# Exploring a minibinder for a bacterial DUF493 protein

The target is a bacterial DUF493 domain-containing protein, and the sequence shown may be one domain of it.

Target sequence: MGGLPQQSWWDRFQELLDDQNEWPAEYLFKFIAPSSEREALRAVFGHYPVTIRESRKGNYISLTARMEVQSSDEIIAIYKAAARVRGVIAL

Starting minibinder, 92 residues: HKKKIVDAIITLAGIEGTLYFYNLIITLDDGEEVEFIGKINTENLDDLREMGYAMLEFIADAIDAGYNEERLNKIADKAFESFKNQIKKALQ

A model of the two together, with the target as the first chain:
Amino acid sequence: MGGLPQQSWWDRFQELLDDQNEWPAEYLFKFIAPSSEREALRAVFGHYPVTIRESRKGNYISLTARMEVQSSDEIIAIYKAAARVRGVIAL
Amino acid sequence: HKKKIVDAIITLAGIEGTLYFYNLIITLDDGEEVEFIGKINTENLDDLREMGYAMLEFIADAIDAGYNEERLNKIADKAFESFKNQIKKALQ
Repeated sequence: MGGLPQQSWWDRFQELLDDQNEWPAEYLFKFIAPSSEREALRAVFGHYPVTIRESRKGNYISLTARMEVQSSDEIIAIYKAAARVRGVIAL
Repeated sequence: HKKKIVDAIITLAGIEGTLYFYNLIITLDDGEEVEFIGKINTENLDDLREMGYAMLEFIADAIDAGYNEERLNKIADKAFESFKNQIKKALQ
């Protein structure tokens, strides 16, 4: 294990989500990415409404999505999909 | 008057390829602490300084904290130089 992320780190994160929430719940997603990756990040959320803001220099964007989720599995799936975006920061 | 971010401490919580798991604690000028648990994907650790500044900028806006470029740069530089060193140590 030793800090090597496998299913166990994601399992710990999921346990935290389940400890802090009862489902269904409204979950706030917030991601930051290079502006060049806007479309890739946006695509993670399909047609779901999101708010996108630009950094003052315009080189980064933030994406915010407030979604009703039925389980921590849905949250983990979104985080894993977003994690593939180059330069993404998940908050 | 708006609160100000006066400190940030980011701690490495795990590594998966180019994905770096972190805990971030932001300290405001009234002593309040805000914690974020998240992930950063980067192929180049030299980008962490810029990414850290972007993080603090968006966090400041999200929590309605006062913005100051010089202050946020100093805080991000310190925090993310430390984070980069934590990553290098973990990869040794």

The site centres on the target's last strand, G87 to A90, which pairs with the binder's third strand. The target's helices contribute W9, W10, Y79 and A83, while its I32, R56, Y60, I89 and L91 meet the binder's first helix.

All structures and binding outcomes here are computed, not measured. Each variant is compared with the reference, meaning the best design so far.

## N to T at position 68

Does N to T at position 68 enhance predicted binding?

Result: No, predicted binding is greatly diminished.

Neither residue makes a lasting target contact from this loop. Elsewhere, binder M55 gains contact with target L91, but binder E57 loses its packing against target S55 and its hydrogen bond to the R56 backbone, and binder D61 loses its salt bridge to target R56. The loop may help position the first helix, so N68 stays.

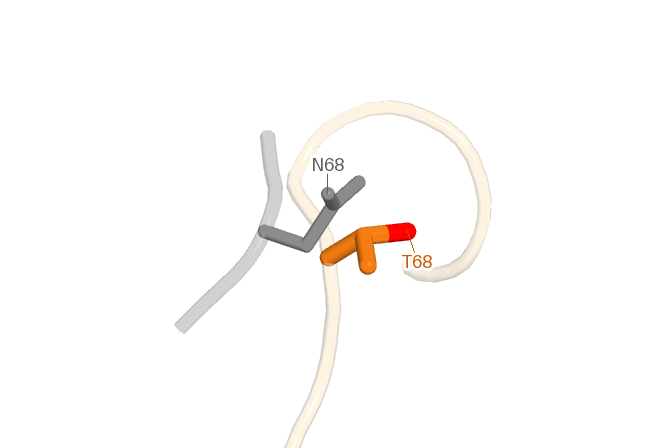
N to T at binder position 68, with the old side chain gray and the new one orange; target residues, blue in close-ups, are too distant to appear here. Each close-up shows one of several predicted models, with close polar atoms joined by dashes; the text counts only contacts that most of the models share.

## F to L at position 36

Should F to L at position 36 make binding worse than the reference?

Result: No, it is predicted to be about the same.

Both side chains only graze target L91 from the third strand, suggesting that this marginal contact needs no aromatic ring. The reference keeps F36.

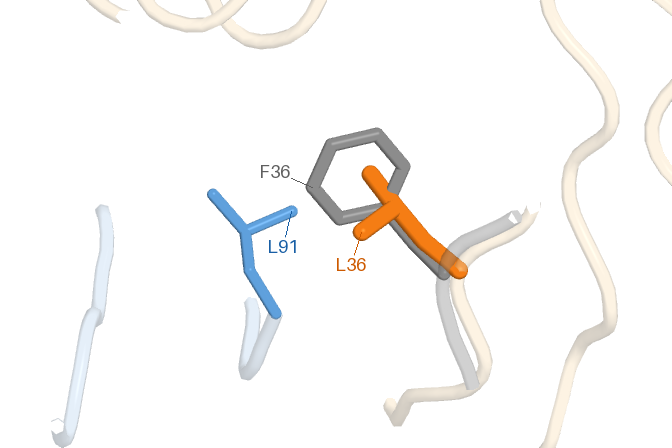
F to L at binder position 36, beside target L91.

## I to Q at position 15

If the reference acquires I to Q at position 15, which way does binding move?

Result: Probably nowhere; the prediction stays flat.

In the first strand, isoleucine brushes target L4, and the polar glutamine brushes L4 and Q6. Such light contacts seem to matter little. The salt bridge from binder E69 to target K57 also disappears without evident cost. The reference keeps I15.

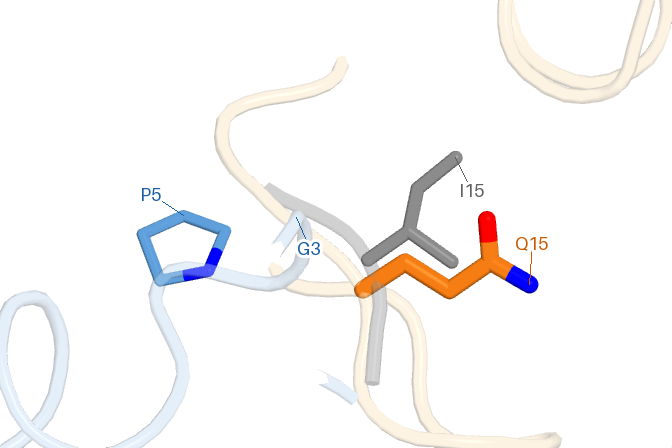
I to Q at binder position 15, with target G3 and P5.

## E to D at position 43

Is binding enhanced by E to D at position 43?

Result: No, predicted binding is essentially unaltered.

Aspartate is shorter but equally charged, and it preserves this loop's salt bridge to target R86. Binder E69 again lets go of target K57. The mutation is set aside.

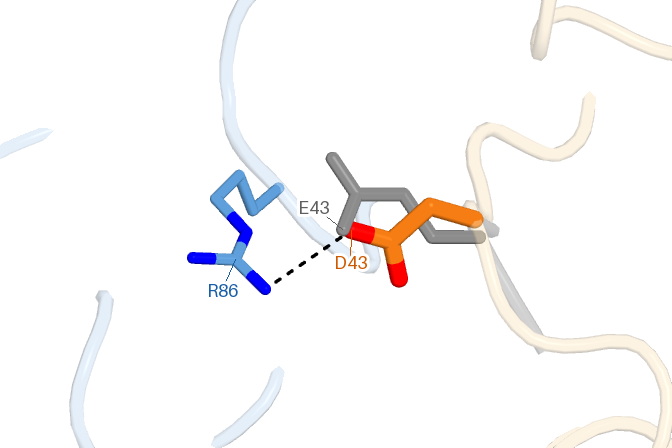
E to D at binder position 43, with target R86.

## S to D at position 82

Should the variant with S to D at position 82 bind worse than the reference?

Result: No, it is expected to bind better.

This second-helix position has no stable contact with the target before or after, and binder E69 loses its bridge to target K57. The contacts do not explain the gain. D82 joins the reference.

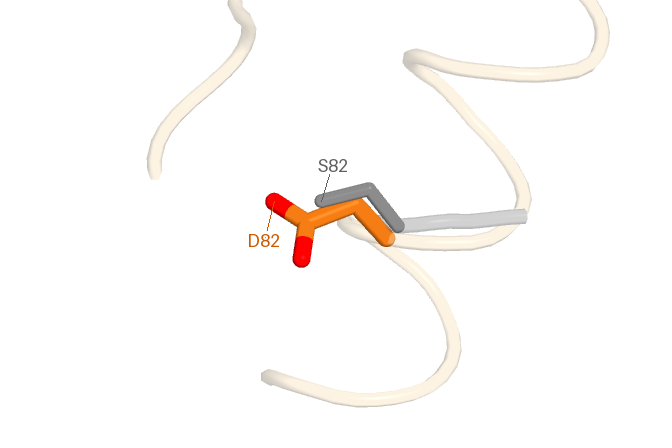
S to D at binder position 82, with no target residue near enough to draw.

## I to K at position 59

Where would binding go with I to K at position 59?

Result: Sharply downward, according to the prediction.

Isoleucine in the first helix rests against target L91. With lysine, the binder cannot be placed reliably, so no new contacts can be read. A plausible cause is the cost of putting a charge into a hydrophobic contact. The binder retains I59.

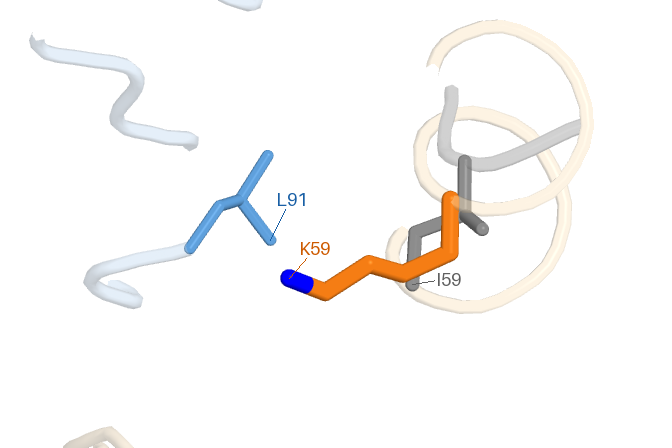
I to K at binder position 59, with target L91.

## E to H at position 16

Does E to H at position 16 strengthen modelled binding?

Result: No, modelled binding is much weaker.

In the current reference, this first-strand glutamate only skims target W10, and histidine holds no consistent contact. Binder K39 loses its packing against target A90, while binder M55 gains target I32. Losing the acid may unsettle the region around the target's tryptophan, though these small shifts hardly explain so large a drop. The reference keeps E16.

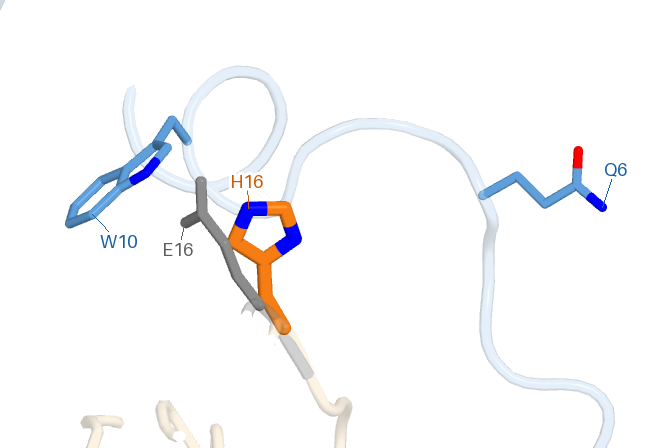
E to H at binder position 16, with target Q6 and W10.

## E to T at position 50

Would E to T at position 50 leave the design binding worse than the reference?

Result: No, the prediction is for better binding.

Glutamate in the first helix makes only glancing contact with target N59 and Y60. Threonine packs against Y60 and hydrogen-bonds to it, and binder E69 regains its bridge to target K57. A short side chain offering both a methyl and a hydroxyl seems to suit the tyrosine. T50 is carried forward.

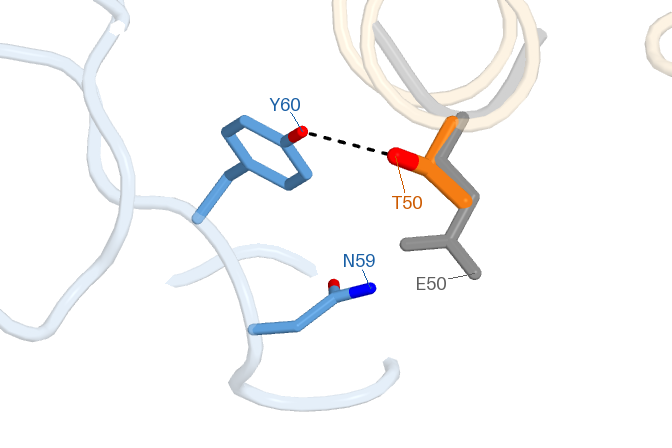
E to T at binder position 50, with target N59 and Y60.

## A to W at position 54

Suppose the reference takes on A to W at position 54: which direction does binding move?

Result: Far downward, as computed.

Alanine in the first helix sits against target Y60. Tryptophan reaches target I32, P34 and Y60 and adds a backbone hydrogen bond with Y60. Binder E57 also gains a hydrogen bond to that tyrosine, and binder F58 reaches target L91.

However, binder T50 and M51 both lose their hold on target Y60. The bulky ring probably disrupts a close fit that the new contacts cannot replace. The binder keeps A54.

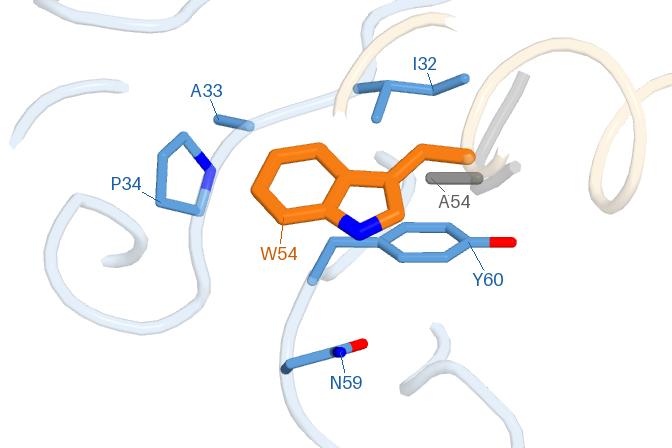
A to W at binder position 54, with target I32, A33, P34, N59 and Y60.

## I to L at position 37

Is binding improved by I to L at position 37?

Result: No, it is predicted to be essentially unchanged.

Isoleucine in the third strand packs against target W9 and F13, whereas leucine lightly touches target L16 and L91. The original packing appears dispensable, at least with another hydrophobic residue in place. The reference keeps I37.

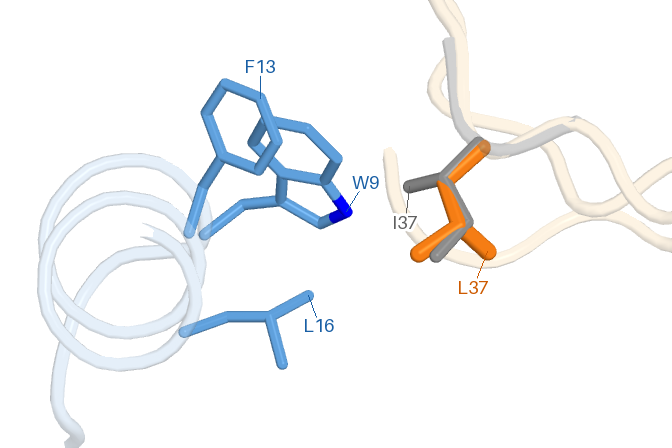
I to L at binder position 37, with target W9, F13 and L16.

## A to W at position 13

Should we expect worse binding from A to W at position 13?

Result: No, expected binding is about level with the reference.

Alanine in the first strand scarcely reaches target W9 and R12. Tryptophan packs against W9, while binder L19 gains target W10 and binder K39 gains target F13. There seems to be room for bulk here, but the added packing brings no predicted benefit. The binder keeps A13.

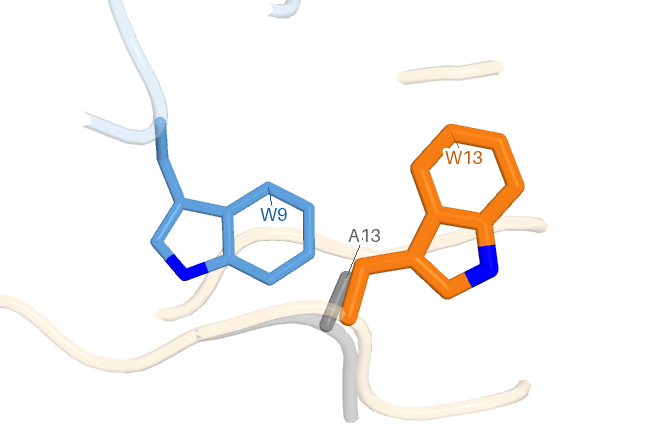
A to W at binder position 13, beside target W9.

## K to Y at position 39

Which way would K to Y at position 39 shift binding?

Result: Upward, the prediction says.

Lysine in the third strand lies against target W9, W10, Y79 and A90. Tyrosine gives up W9, keeps the others and adds target A83 and V88. It also hydrogen-bonds to the backbone of target Y79 and A83, and the backbone pairing with A90 persists. Elsewhere, binder A13 gains a backbone hydrogen bond with target R12.

An aromatic ring probably suits this largely hydrophobic pocket better than a flexible, charged chain. Y39 enters the reference.

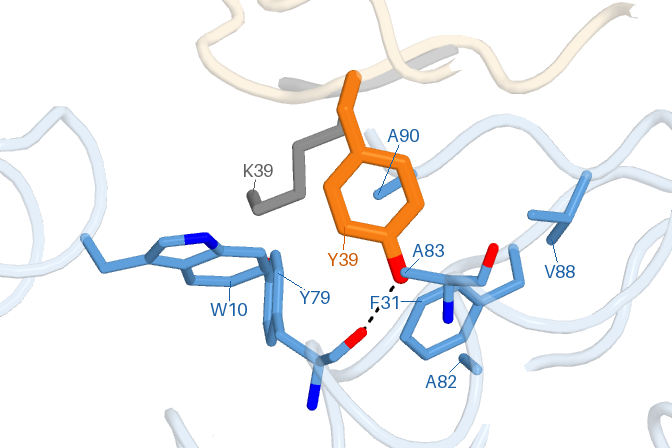
K to Y at binder position 39, among target W10, F31, Y79, A82, A83, V88 and A90.

## E to T at position 57

Does E to T at position 57 enhance binding?

Result: No, computed binding is essentially unaltered.

Glutamate in the first helix packs against target S55 and R56, engaging R56 through a salt bridge and a hydrogen bond to its backbone. Threonine keeps none of this. Binder D61 and Y67 also release target R56, and binder T50 stops packing against target Y60.

Meanwhile, binder M55 gains target I32 and L91, and binder A62 gains target K30. Either this packing compensates or the lost contacts contribute little. The reference keeps E57.

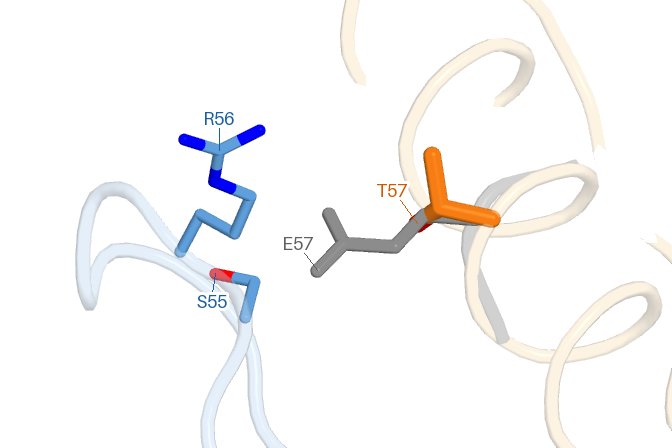
E to T at binder position 57, with target S55 and R56.

## I to V at position 59

Should I to V at position 59 weaken binding relative to the reference?

Result: No, the two are predicted to bind about equally.

The smaller valine still packs against target L91. Binder D61 switches its salt bridge from target R56 to R53, binder A62 gains target K30, and binder T50 loses packing with target Y60. Set beside the lysine variant, this suggests that hydrophobic character matters more here than exact size. The binder keeps I59.

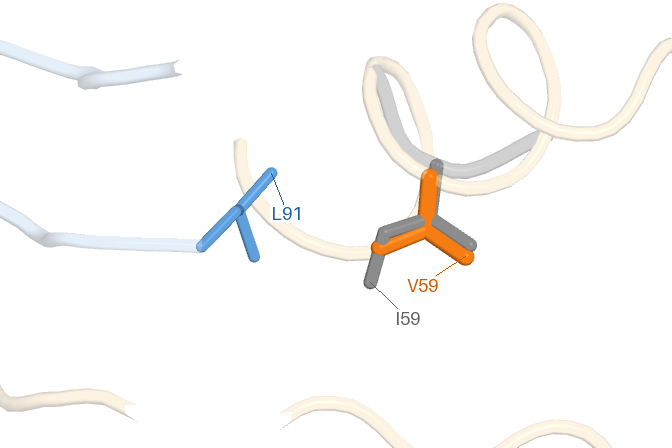
I to V at binder position 59, with target L91.

## I to V at position 40

If the reference acquires I to V at position 40, where does binding go?

Result: Probably nowhere; modelled binding holds steady.

Both residues pack against target I89 from the third strand. Both are also hydrophobic and beta-branched, a shape that suits strands, which may explain the tolerance. The reference keeps I40.

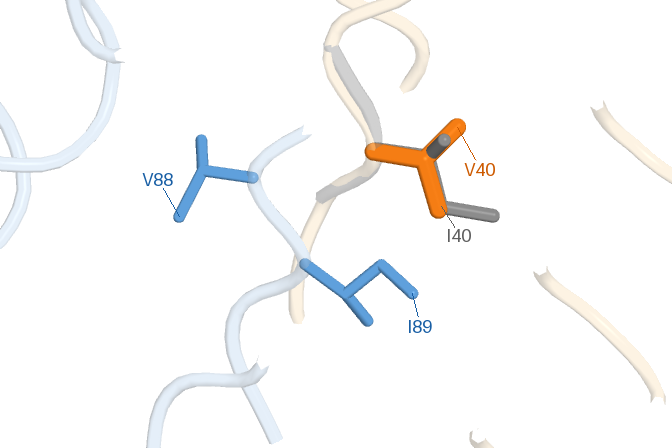
I to V at binder position 40, with target V88 and I89.

## Y to F at position 39

Is binding enhanced by Y to F at position 39?

Result: No, the prediction is essentially the same.

Removing the hydroxyl removes the hydrogen bonds to the backbone of target Y79 and A83, while the ring's packing and the backbone pairing remain. This points to the ring as the likely source of the earlier gain over lysine. The binder keeps Y39.

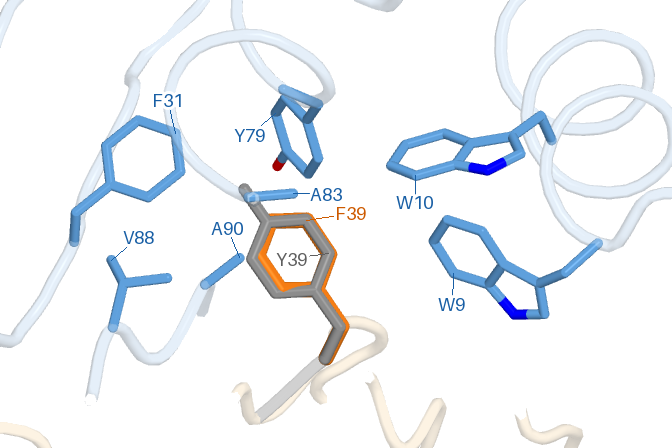
Y to F at binder position 39, among target W9, W10, F31, Y79, A83, V88 and A90.

## M to L at position 55

Would the variant with M to L at position 55 bind worse than the reference?

Result: No, it is expected to bind about as well.

Leucine preserves this first-helix position's packing against target I89 and adds L91, while binder I37 loses target F13. Either hydrophobic side chain seems adequate for this nonpolar patch. The reference keeps M55.

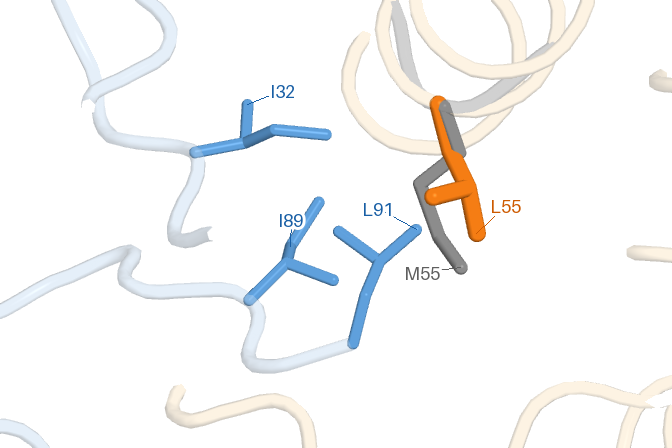
M to L at binder position 55, with target I32, I89 and L91.

## The final design

The best design combines S to D at position 82, E to T at position 50 and K to Y at position 39. It is predicted to bind far better than the starting design, and its interface is modelled with confidence.

Final sequence: HKKKIVDAIITLAGIEGTLYFYNLIITLDDGEEVEFIGYINTENLDDLRTMGYAMLEFIADAIDAGYNEERLNKIADKAFEDFKNQIKKALQ

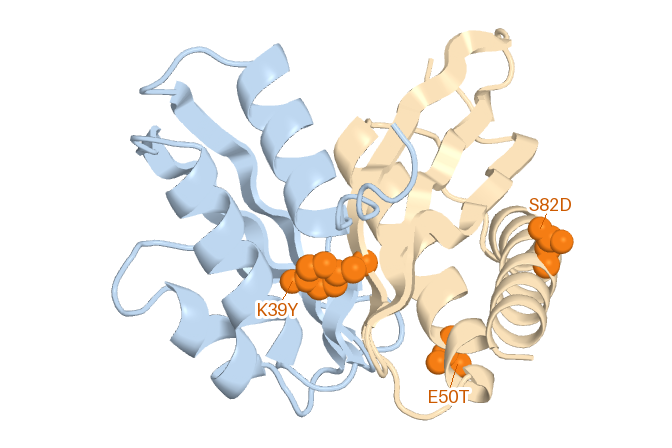
The final complex, with the target pale blue, the binder pale orange and the side chains that differ from the start as orange spheres.

## What this target wants from a binder

The predictions favor a strand paired with the target's last strand through the backbone of binder positions 39 and 41. Position 39 does best with an aromatic ring, Y or F, among target W10, Y79, A83, V88 and A90. Nearby, I or V at binder position 40 covers target I89, and either acid at 43 pairs with target R86.

Along the binder's first helix, they favor threonine at 50 and a small residue at 54 against target Y60, with hydrophobic residues at 55 and 59 facing target I89 and L91. Binder F21, M51 and F58 supply further nonpolar packing, though no variant tests them.

The predictions argue against lysine at binder position 59, tryptophan at 54, histidine at 16 and threonine at 68. They also caution against judging by contacts alone: added packing need not help, and positions with no lasting target contact, such as 68 and the favored aspartate at 82, can still change predicted binding.